# A helical minibinder against a MoaF-related protein

Our target was a MoaF-related domain-containing protein from an uncultured Porphyromonas species: MQASDTTLVGKRLYLSFEGNTSVVEYLSHQQLYWFSKDSIHGEKEGRDTYNALHIEPHVFFVNWVERDGTTVSQILDLRERTCQAFITSNVYSVKKNARVTATLCGKITHIEDSVHLLFE

Our starting binder had 74 residues: SNKLSQNSMAYQILKQILDDIEYDKKELERKRREAAKGPSEEVLAEIAEIERIIAPLEKKAAGIQEYIARVNSQ

Predicted complex (target, then binder):
Amino acid sequence: MQASDTTLVGKRLYLSFEGNTSVVEYLSHQQLYWFSKDSIHGEKEGRDTYNALHIEPHVFFVNWVERDGTTVSQILDLRERTCQAFITSNVYSVKKNARVTATLCGKITHIEDSVHLLFE
Amino acid sequence: SNKLSQNSMAYQILKQILDDIEYDKKELERKRREAAKGPSEEVLAEIAEIERIIAPLEKKAAGIQEYIARVNSQ
Repeated sequence: MQASDTTLVGKRLYLSFEGNTSVVEYLSHQQLYWFSKDSIHGEKEGRDTYNALHIEPHVFFVNWVERDGTTVSQILDLRERTCQAFITSNVYSVKKNARVTATLCGKITHIEDSVHLLFE
Repeated sequence: SNKLSQNSMAYQILKQILDDIEYDKKELERKRREAAKGPSEEVLAEIAEIERIIAPLEKKAAGIQEYIARVNSQ
């Protein structure tokens, strides 16, 4: 068991979903950087505070809220290299508090582990 | 060739946008019937606001539909 498999901090995860690719880099226990490209929203990026739960030895639940009110929740399995995601976004409609939601099932296609974070 | 899954993000969002458009159009129809019985500045302003809300939603739905058609035709 590699020690790096027990934390997200210092990792950059490459994620692939049908119609979406993204990169998430866990900069610290509180901050991540994300980049996303999809067919609906185009290219976006940001840096946000995230929450994480360590569910199983190789499984994490992560959640963050983006500046535009988009929410992202993911179950990451670092052993099976899967990602289950639930995303919500605001919609301007006559309906009060309208939102759109999506569930996505995808893959962690690559993991980079930052050696400099581990040795600094 | 690939077709987008019915569970893809594009289809999930499209369905919800179309549902929102349908809801907003029903409200617009209700307000137009109200105005036909007795127009007021308030009712006419509400109609205009609902029309302003619907137009961007229809543009978004059309864009998603075009994307789906493009992917499914490859």

Let's get our bearings. The site included a target strand, Arg99 to Leu104, and the loop before it, with Val91, Tyr92, Ser93, Val94, Lys95 and Ala98. Other target loops contributed Glu18, Ser39 and Ile40. The binder's helix 1 ran along the strand and onto the preceding loop, helix 2 met that loop too, and the N-terminal loop reached Glu18.

Every structure here was computed, and every effect on binding comes from a calculated interface score rather than an experiment. Each design was made from, and compared with, the best design so far.

## Helix 1 and the patch around target Val94

We began with I13K and D20E, both in helix 1. The binder's Ile13 had grazed target Ile40 and His41, and its Asp20 had formed a salt bridge with target Lys95. Predicted affinity fell sharply. The complex could not be modelled with confidence. Glutamate preserved the charge at 20, so the new charge at 13 may have been the trouble, but the pair could not be separated.

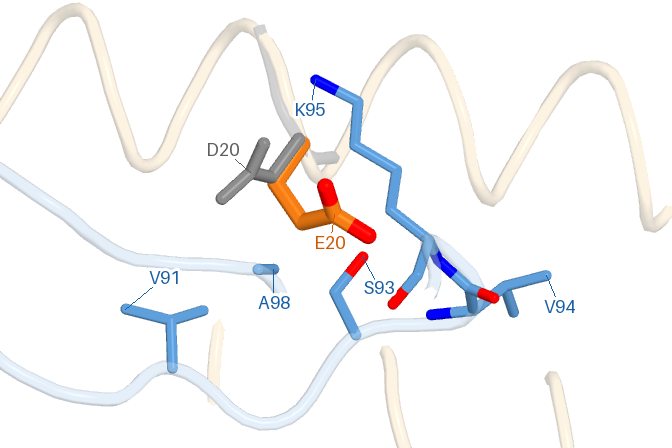
D20E laid onto the earlier pose near target Val91, Lys95 and Ala98, with the old side chain gray, the new one orange and target residues blue. The close-ups each come from a single predicted structure, whose polar contacts are dashed; the description keeps to bonds found in a majority of the models.

Next came N7Q and I13L. Asn7, in the binder's N-terminal loop, had only brushed target Thr103, while Ile13 lay lightly against target Ile40 and His41. Predicted binding was much weaker, and no dependable pose emerged. Both mutations were conservative, and such faint contacts did not explain the result.

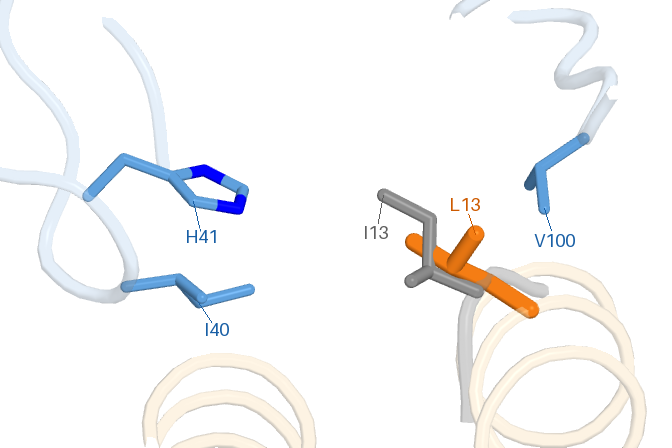
I13L beside target Ile40, His41 and Val100.

E27R and I50V changed binder residues on helix 1 and helix 2 that both rested against target Val94. This design was far inferior by the score, with its placement uncertain. A reversed charge near target Lys95 or a thinner hydrophobic cover for that valine could have been responsible.

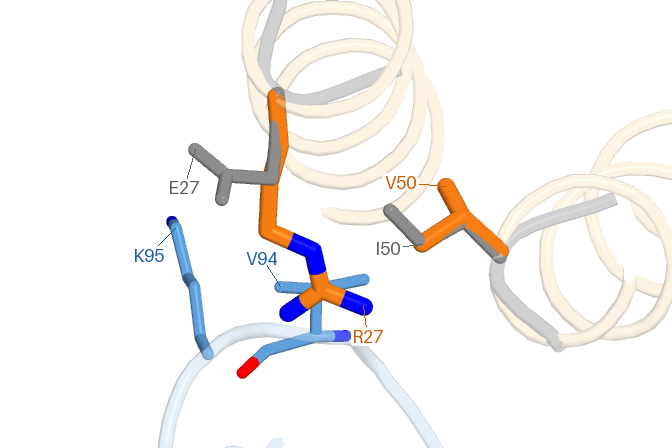
E27R and I50V laid onto the earlier pose near target Val94 and Lys95.

Y23E replaced a helix 1 tyrosine that lay against target Val94 and Lys95. The mutation was predicted to destabilize the complex, and left no trustworthy pose. You might expect glutamate to suit a neighboring lysine, but the ring's broad surface probably served this spot better.

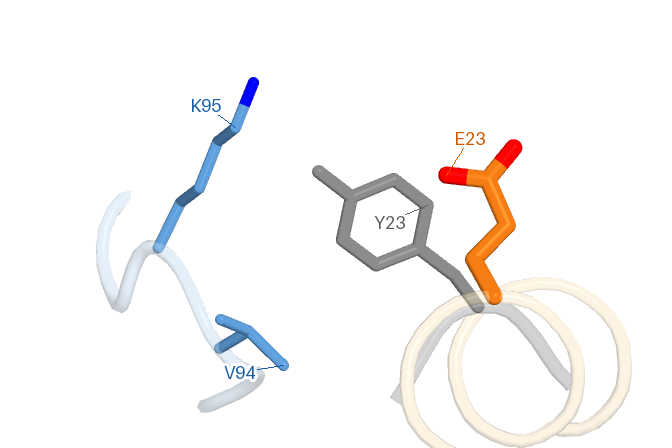
Y23E next to target Val94 and Lys95.

## Helix 2 and the N-terminal loop

K3D and I53V came together. The binder's Lys3 had skimmed target Glu18, and Ile53, in helix 2, had pressed against target Tyr92, Ser93 and Val94. Predicted affinity fell. Both new residues kept the same partners, so the cost may have come from placing an acid near an acid, or from valine filling less space.

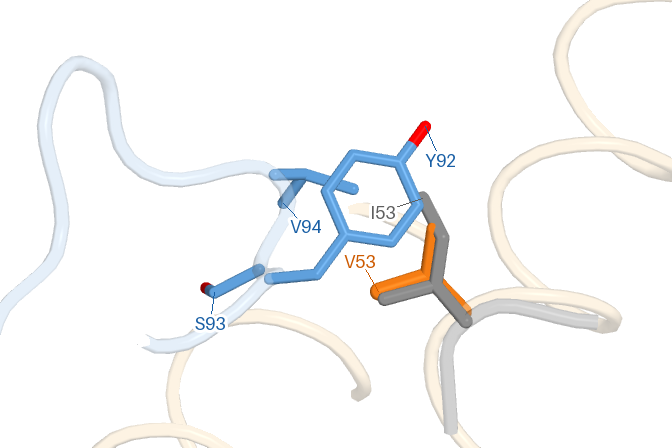
I53V against target Tyr92, Ser93 and Val94.

Now consider Q6K in the N-terminal loop and K15R in helix 1, where neither original residue had lasting contact with the target. Predicted binding was stronger, and this became the best design so far. The new residues made no lasting contact either. Added positive charge might have helped at a distance, but the contacts offered no explanation.

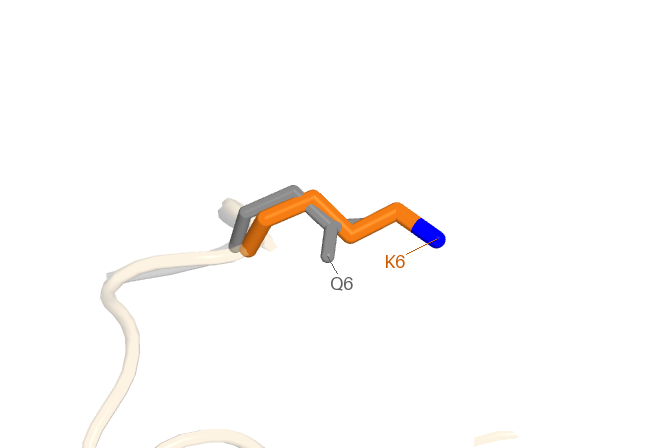
Q6K, with no target residue close enough to be drawn.

L57Y changed a helix 2 leucine that just reached target Val91, Tyr92 and Ser93. Predicted affinity dropped steeply, and the binder could not be placed reliably. Light contact need not mean spare room: the larger ring may have crowded the target loop or the binder's own helices.

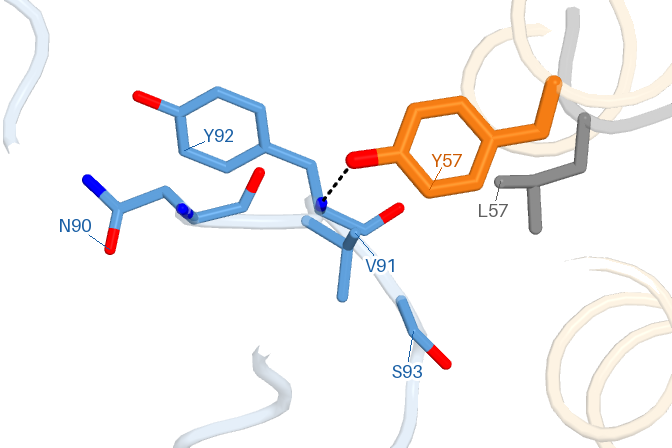
L57Y near target Val91, Tyr92 and Ser93.

Then we had K3R, at the binder's glancing contact with target Glu18, and P56G, at a helix 2 position with no consistent target partner. The pair was superior by the score and was carried forward. Arg3 still only grazed that glutamate, and Gly56 gained no partner. Removing a proline may have relaxed the helix, although neither mutation was tested alone.

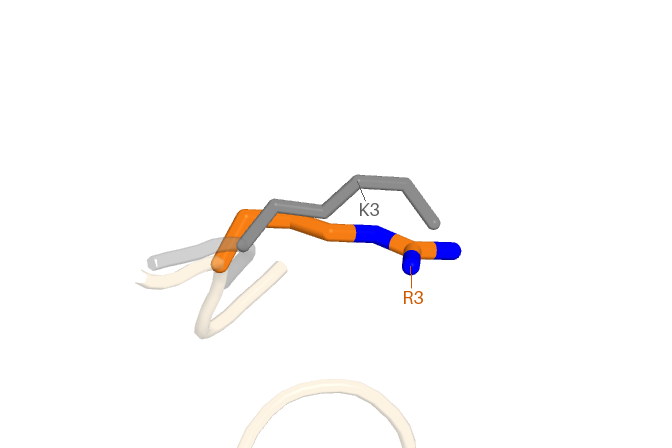
K3R, with no target residue near enough to appear.

## The binding face of helix 1 and its neighbors

Q16N shortened a helix 1 glutamine that sat against target Val100 and hydrogen-bonded to the backbone of target Thr101. It was predicted to destabilize the complex severely. Asn16 kept those contacts, and the binder's Tyr23 regained one with target Val94, but its Ile17 lost target Val100 and its Ile64 lost target Ile40. Perhaps the shorter amide could reach the strand only by disturbing the packing elsewhere.

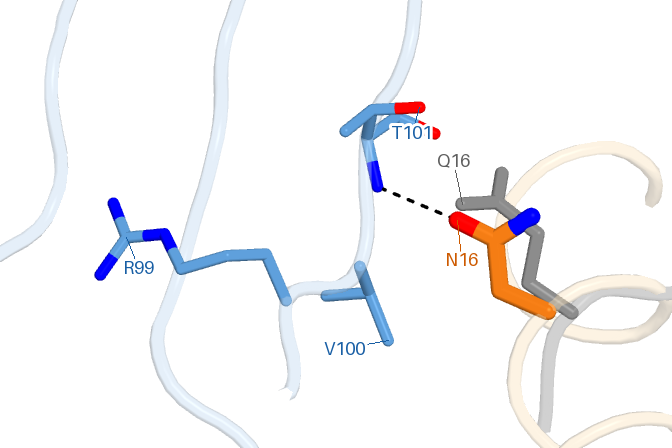
Q16N beside target Arg99, Val100 and Thr101.

D24Y and K31R both lay in helix 1. Asp24 had nestled against target Ser93 and Val94, hydrogen-bonding to the serine and to the valine's backbone, whereas Lys31 had no regular partner. Predicted binding was far weaker, with no credible pose. I suspect the loss of aspartate's compact hydrogen bonding, though the design did not isolate it.

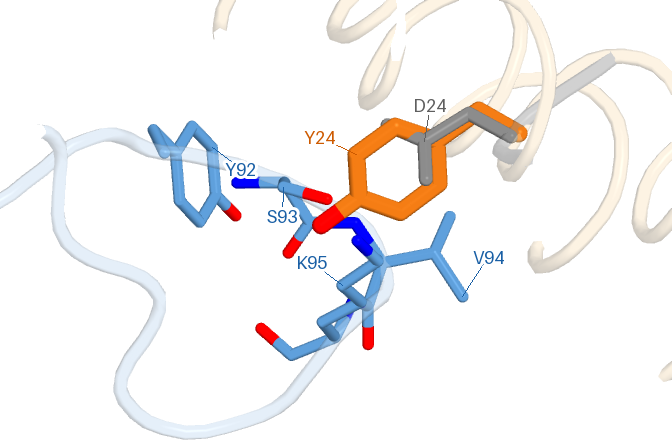
D24Y laid onto the earlier pose near target Ser93, Val94 and Lys95.

N7L put a hydrophobic residue in the binder's N-terminal loop, where asparagine had brushed target Thr103. Predicted affinity fell a long way. Leu7 grazed target Glu18 instead, the binder's Leu4 and Ser5 lost their hold on that glutamate, and its Ile64 left target Ile40. Asparagine may have been shaping the loop, which would also fit the earlier design containing N7Q.

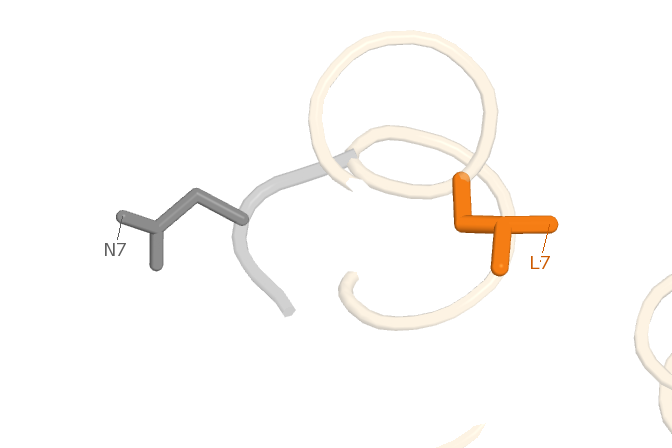
N7L, with the old binder laid onto the new pose and no target residue close enough to draw.

D20K and I53H altered the binder's salt bridge to target Lys95 and its helix 2 contact with target Tyr92 and Ser93. The design was greatly inferior by the score. The pose shifted: Lys20 met target Ala98 and hydrogen-bonded to the backbone of target Arg99, while His53 lay against target Tyr92 and Lys96. Other contacts formed, but the binder's Asp24 lost its hydrogen bond to target Ser93, and Ile17 and Tyr23 lost their former partners. Charge repulsion at 20 or poor fit at 53 could have driven the move.

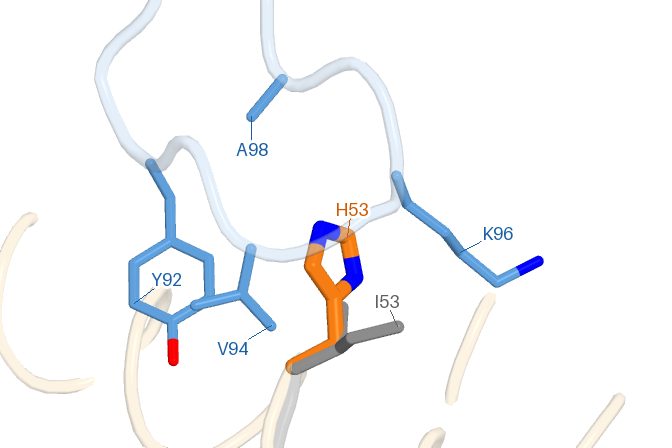
I53H near target Tyr92, Val94 and Lys96, with the old binder laid onto the new pose.

D20L, on its own, removed the binder charge that paired with target Lys95. Predicted affinity rose sharply, making this the best design so far. Leu20 settled against target Val91, Lys95 and Ala98, and the binder's Gln16 recovered a further hydrogen bond to target Thr101. Remember that much of a lysine side chain is hydrocarbon. With valine and alanine beside it, it apparently formed a hydrophobic patch, where leucine avoided the cost of stripping water from a charge.

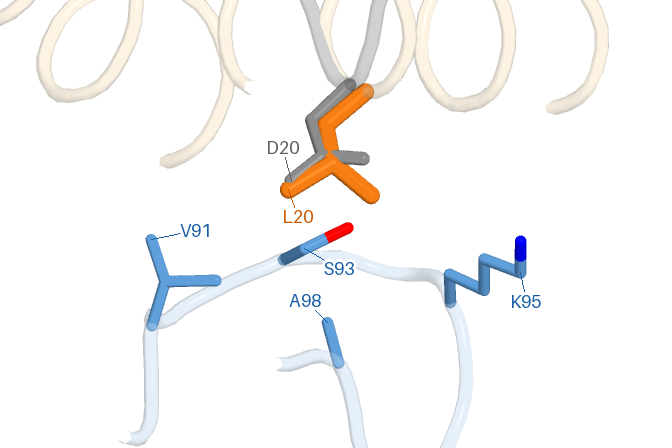
D20L among target Val91, Ser93, Lys95 and Ala98.

## Along the target's loop and strand

I53E introduced an acid where helix 2 rested on target Tyr92 and Ser93. Predicted binding became much weaker. Glu53 kept the serine contact and hydrogen-bonded to the backbone of target Val94, but lost the tyrosine. The new bond probably could not repay the lost packing and a partly buried charge.

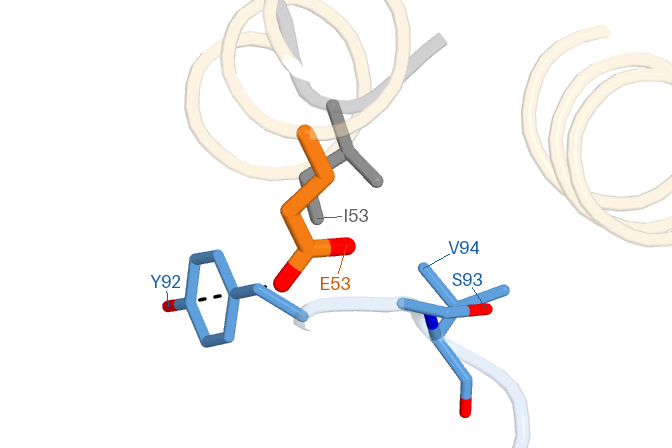
I53E beside target Tyr92, Ser93 and Val94.

Q12R replaced a helix 1 glutamine that touched target Ala102 and hydrogen-bonded to the backbone of target Thr103. The result was inferior by the score. Arg12 found no stable partner, and the binder's Gln16 lost its recovered bond to target Thr101. Target Glu18 exchanged its hydrogen bond with the binder's Ser5 for bonds with Ser8, Met9 and Ala10. A neutral amide, able to both donate and accept hydrogen bonds, seemed a better match for the strand.

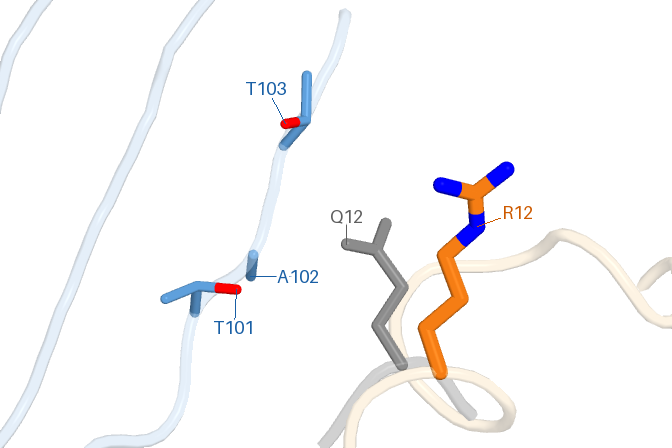
Q12R near target Thr101, Ala102 and Thr103.

I17F and D24S changed the helix 1 residues that covered target Val100 and hydrogen-bonded to target Ser93 and Val94, respectively. Together they were predicted to destabilize the complex greatly, and the pose was unresolved. Phenylalanine may have been too bulky, or serine too short to stand in for aspartate.

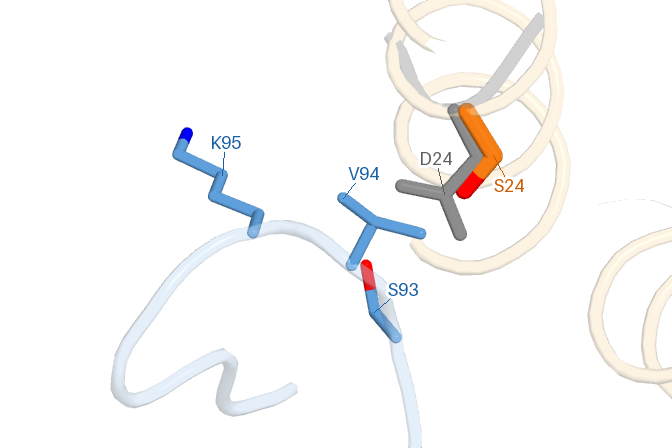
D24S laid onto the earlier pose near target Ser93, Val94 and Lys95.

R52E reversed a charge on helix 2, at a position without persistent target contact. Predicted affinity was essentially unchanged, and the mutation was not kept. Glu52 also stayed clear of the target. The binder's Glu49 lost its hydrogen bond to target Tyr92, suggesting that this bond contributed little.

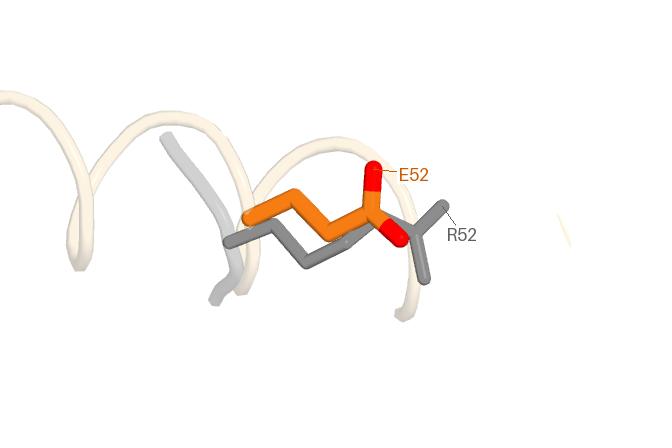
R52E, with no target residue within drawing distance.

Q12M was combined with L57Y, changing the binder's glutamine at target Ala102 and Thr103 and its leucine at the edge of target Val91, Tyr92 and Ser93. Predicted binding was far weaker, and the model gave no convincing arrangement. Methionine lacks glutamine's hydrogen-bonding amide, but L57Y had already been very costly alone, so we learned little about position 12.

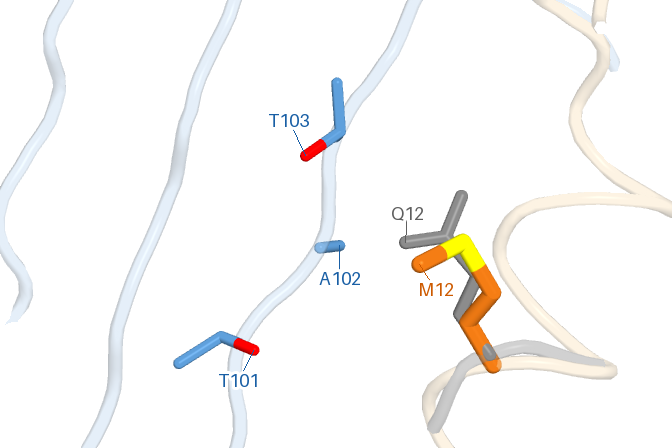
Q12M laid onto the earlier pose near target Thr101, Ala102 and Thr103.

Q16S trimmed the helix 1 glutamine that lay on target Val100 and hydrogen-bonded to target Thr101. Predicted affinity fell. Ser16 still touched the valine, but the hydrogen bonds disappeared and the binder's Ile17 lost target Val100. As with asparagine, a shorter side chain apparently could not hold the strand while preserving the neighboring packing.

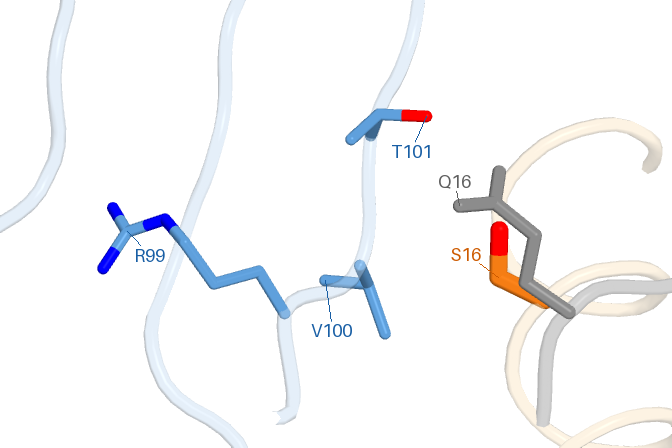
Q16S beside target Arg99, Val100 and Thr101.

## What this target wants from a binder

The best design overall carried K3R, Q6K, K15R, P56G and D20L: SNRLSKNSMAYQILRQILDLIEYDKKELERKRREAAKGPSEEVLAEIAEIERIIAGLEKKAAGIQEYIARVNSQ

It was far superior to the start by the score, and its interface was predicted with confidence.

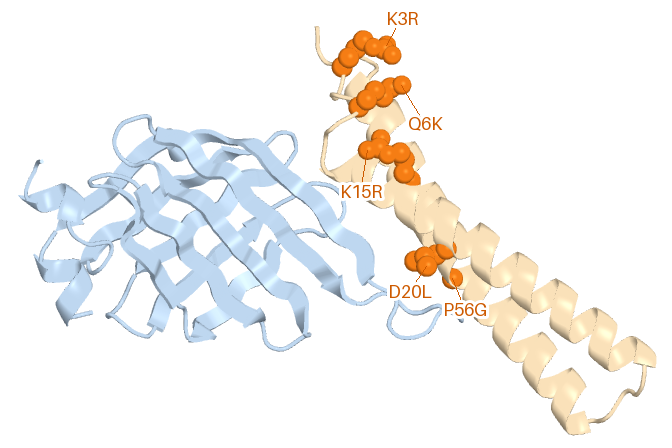
The final complex, with the target pale blue, the binder pale orange and the side chains that differ from the start as orange spheres.

So what did the predictions favor? Along the strand, they favored glutamines at binder positions 12 and 16, long and neutral, reaching the backbone of target Thr103 and Thr101. At the loop, they favored leucine at binder position 20 against target Val91, Lys95 and Ala98, the clearest single gain. Tyrosine at binder position 23 and isoleucine at 53 supplied further packing on that loop.

The binder's Asp24, hydrogen-bonded to target Ser93 and Val94, also looked worth keeping, as did Ile17 on target Val100, and Glu27 and Ile50 on target Val94. These were changed only in pairs, so that evidence was less direct.

The predictions argued against shortening binder residue 16, placing arginine at 12 or acids at 23 and 53, enlarging Leu57 to tyrosine, and replacing Asn7 with leucine. They also cautioned against assuming that a target lysine needs an acidic partner, because here hydrophobic packing scored much better than the salt bridge.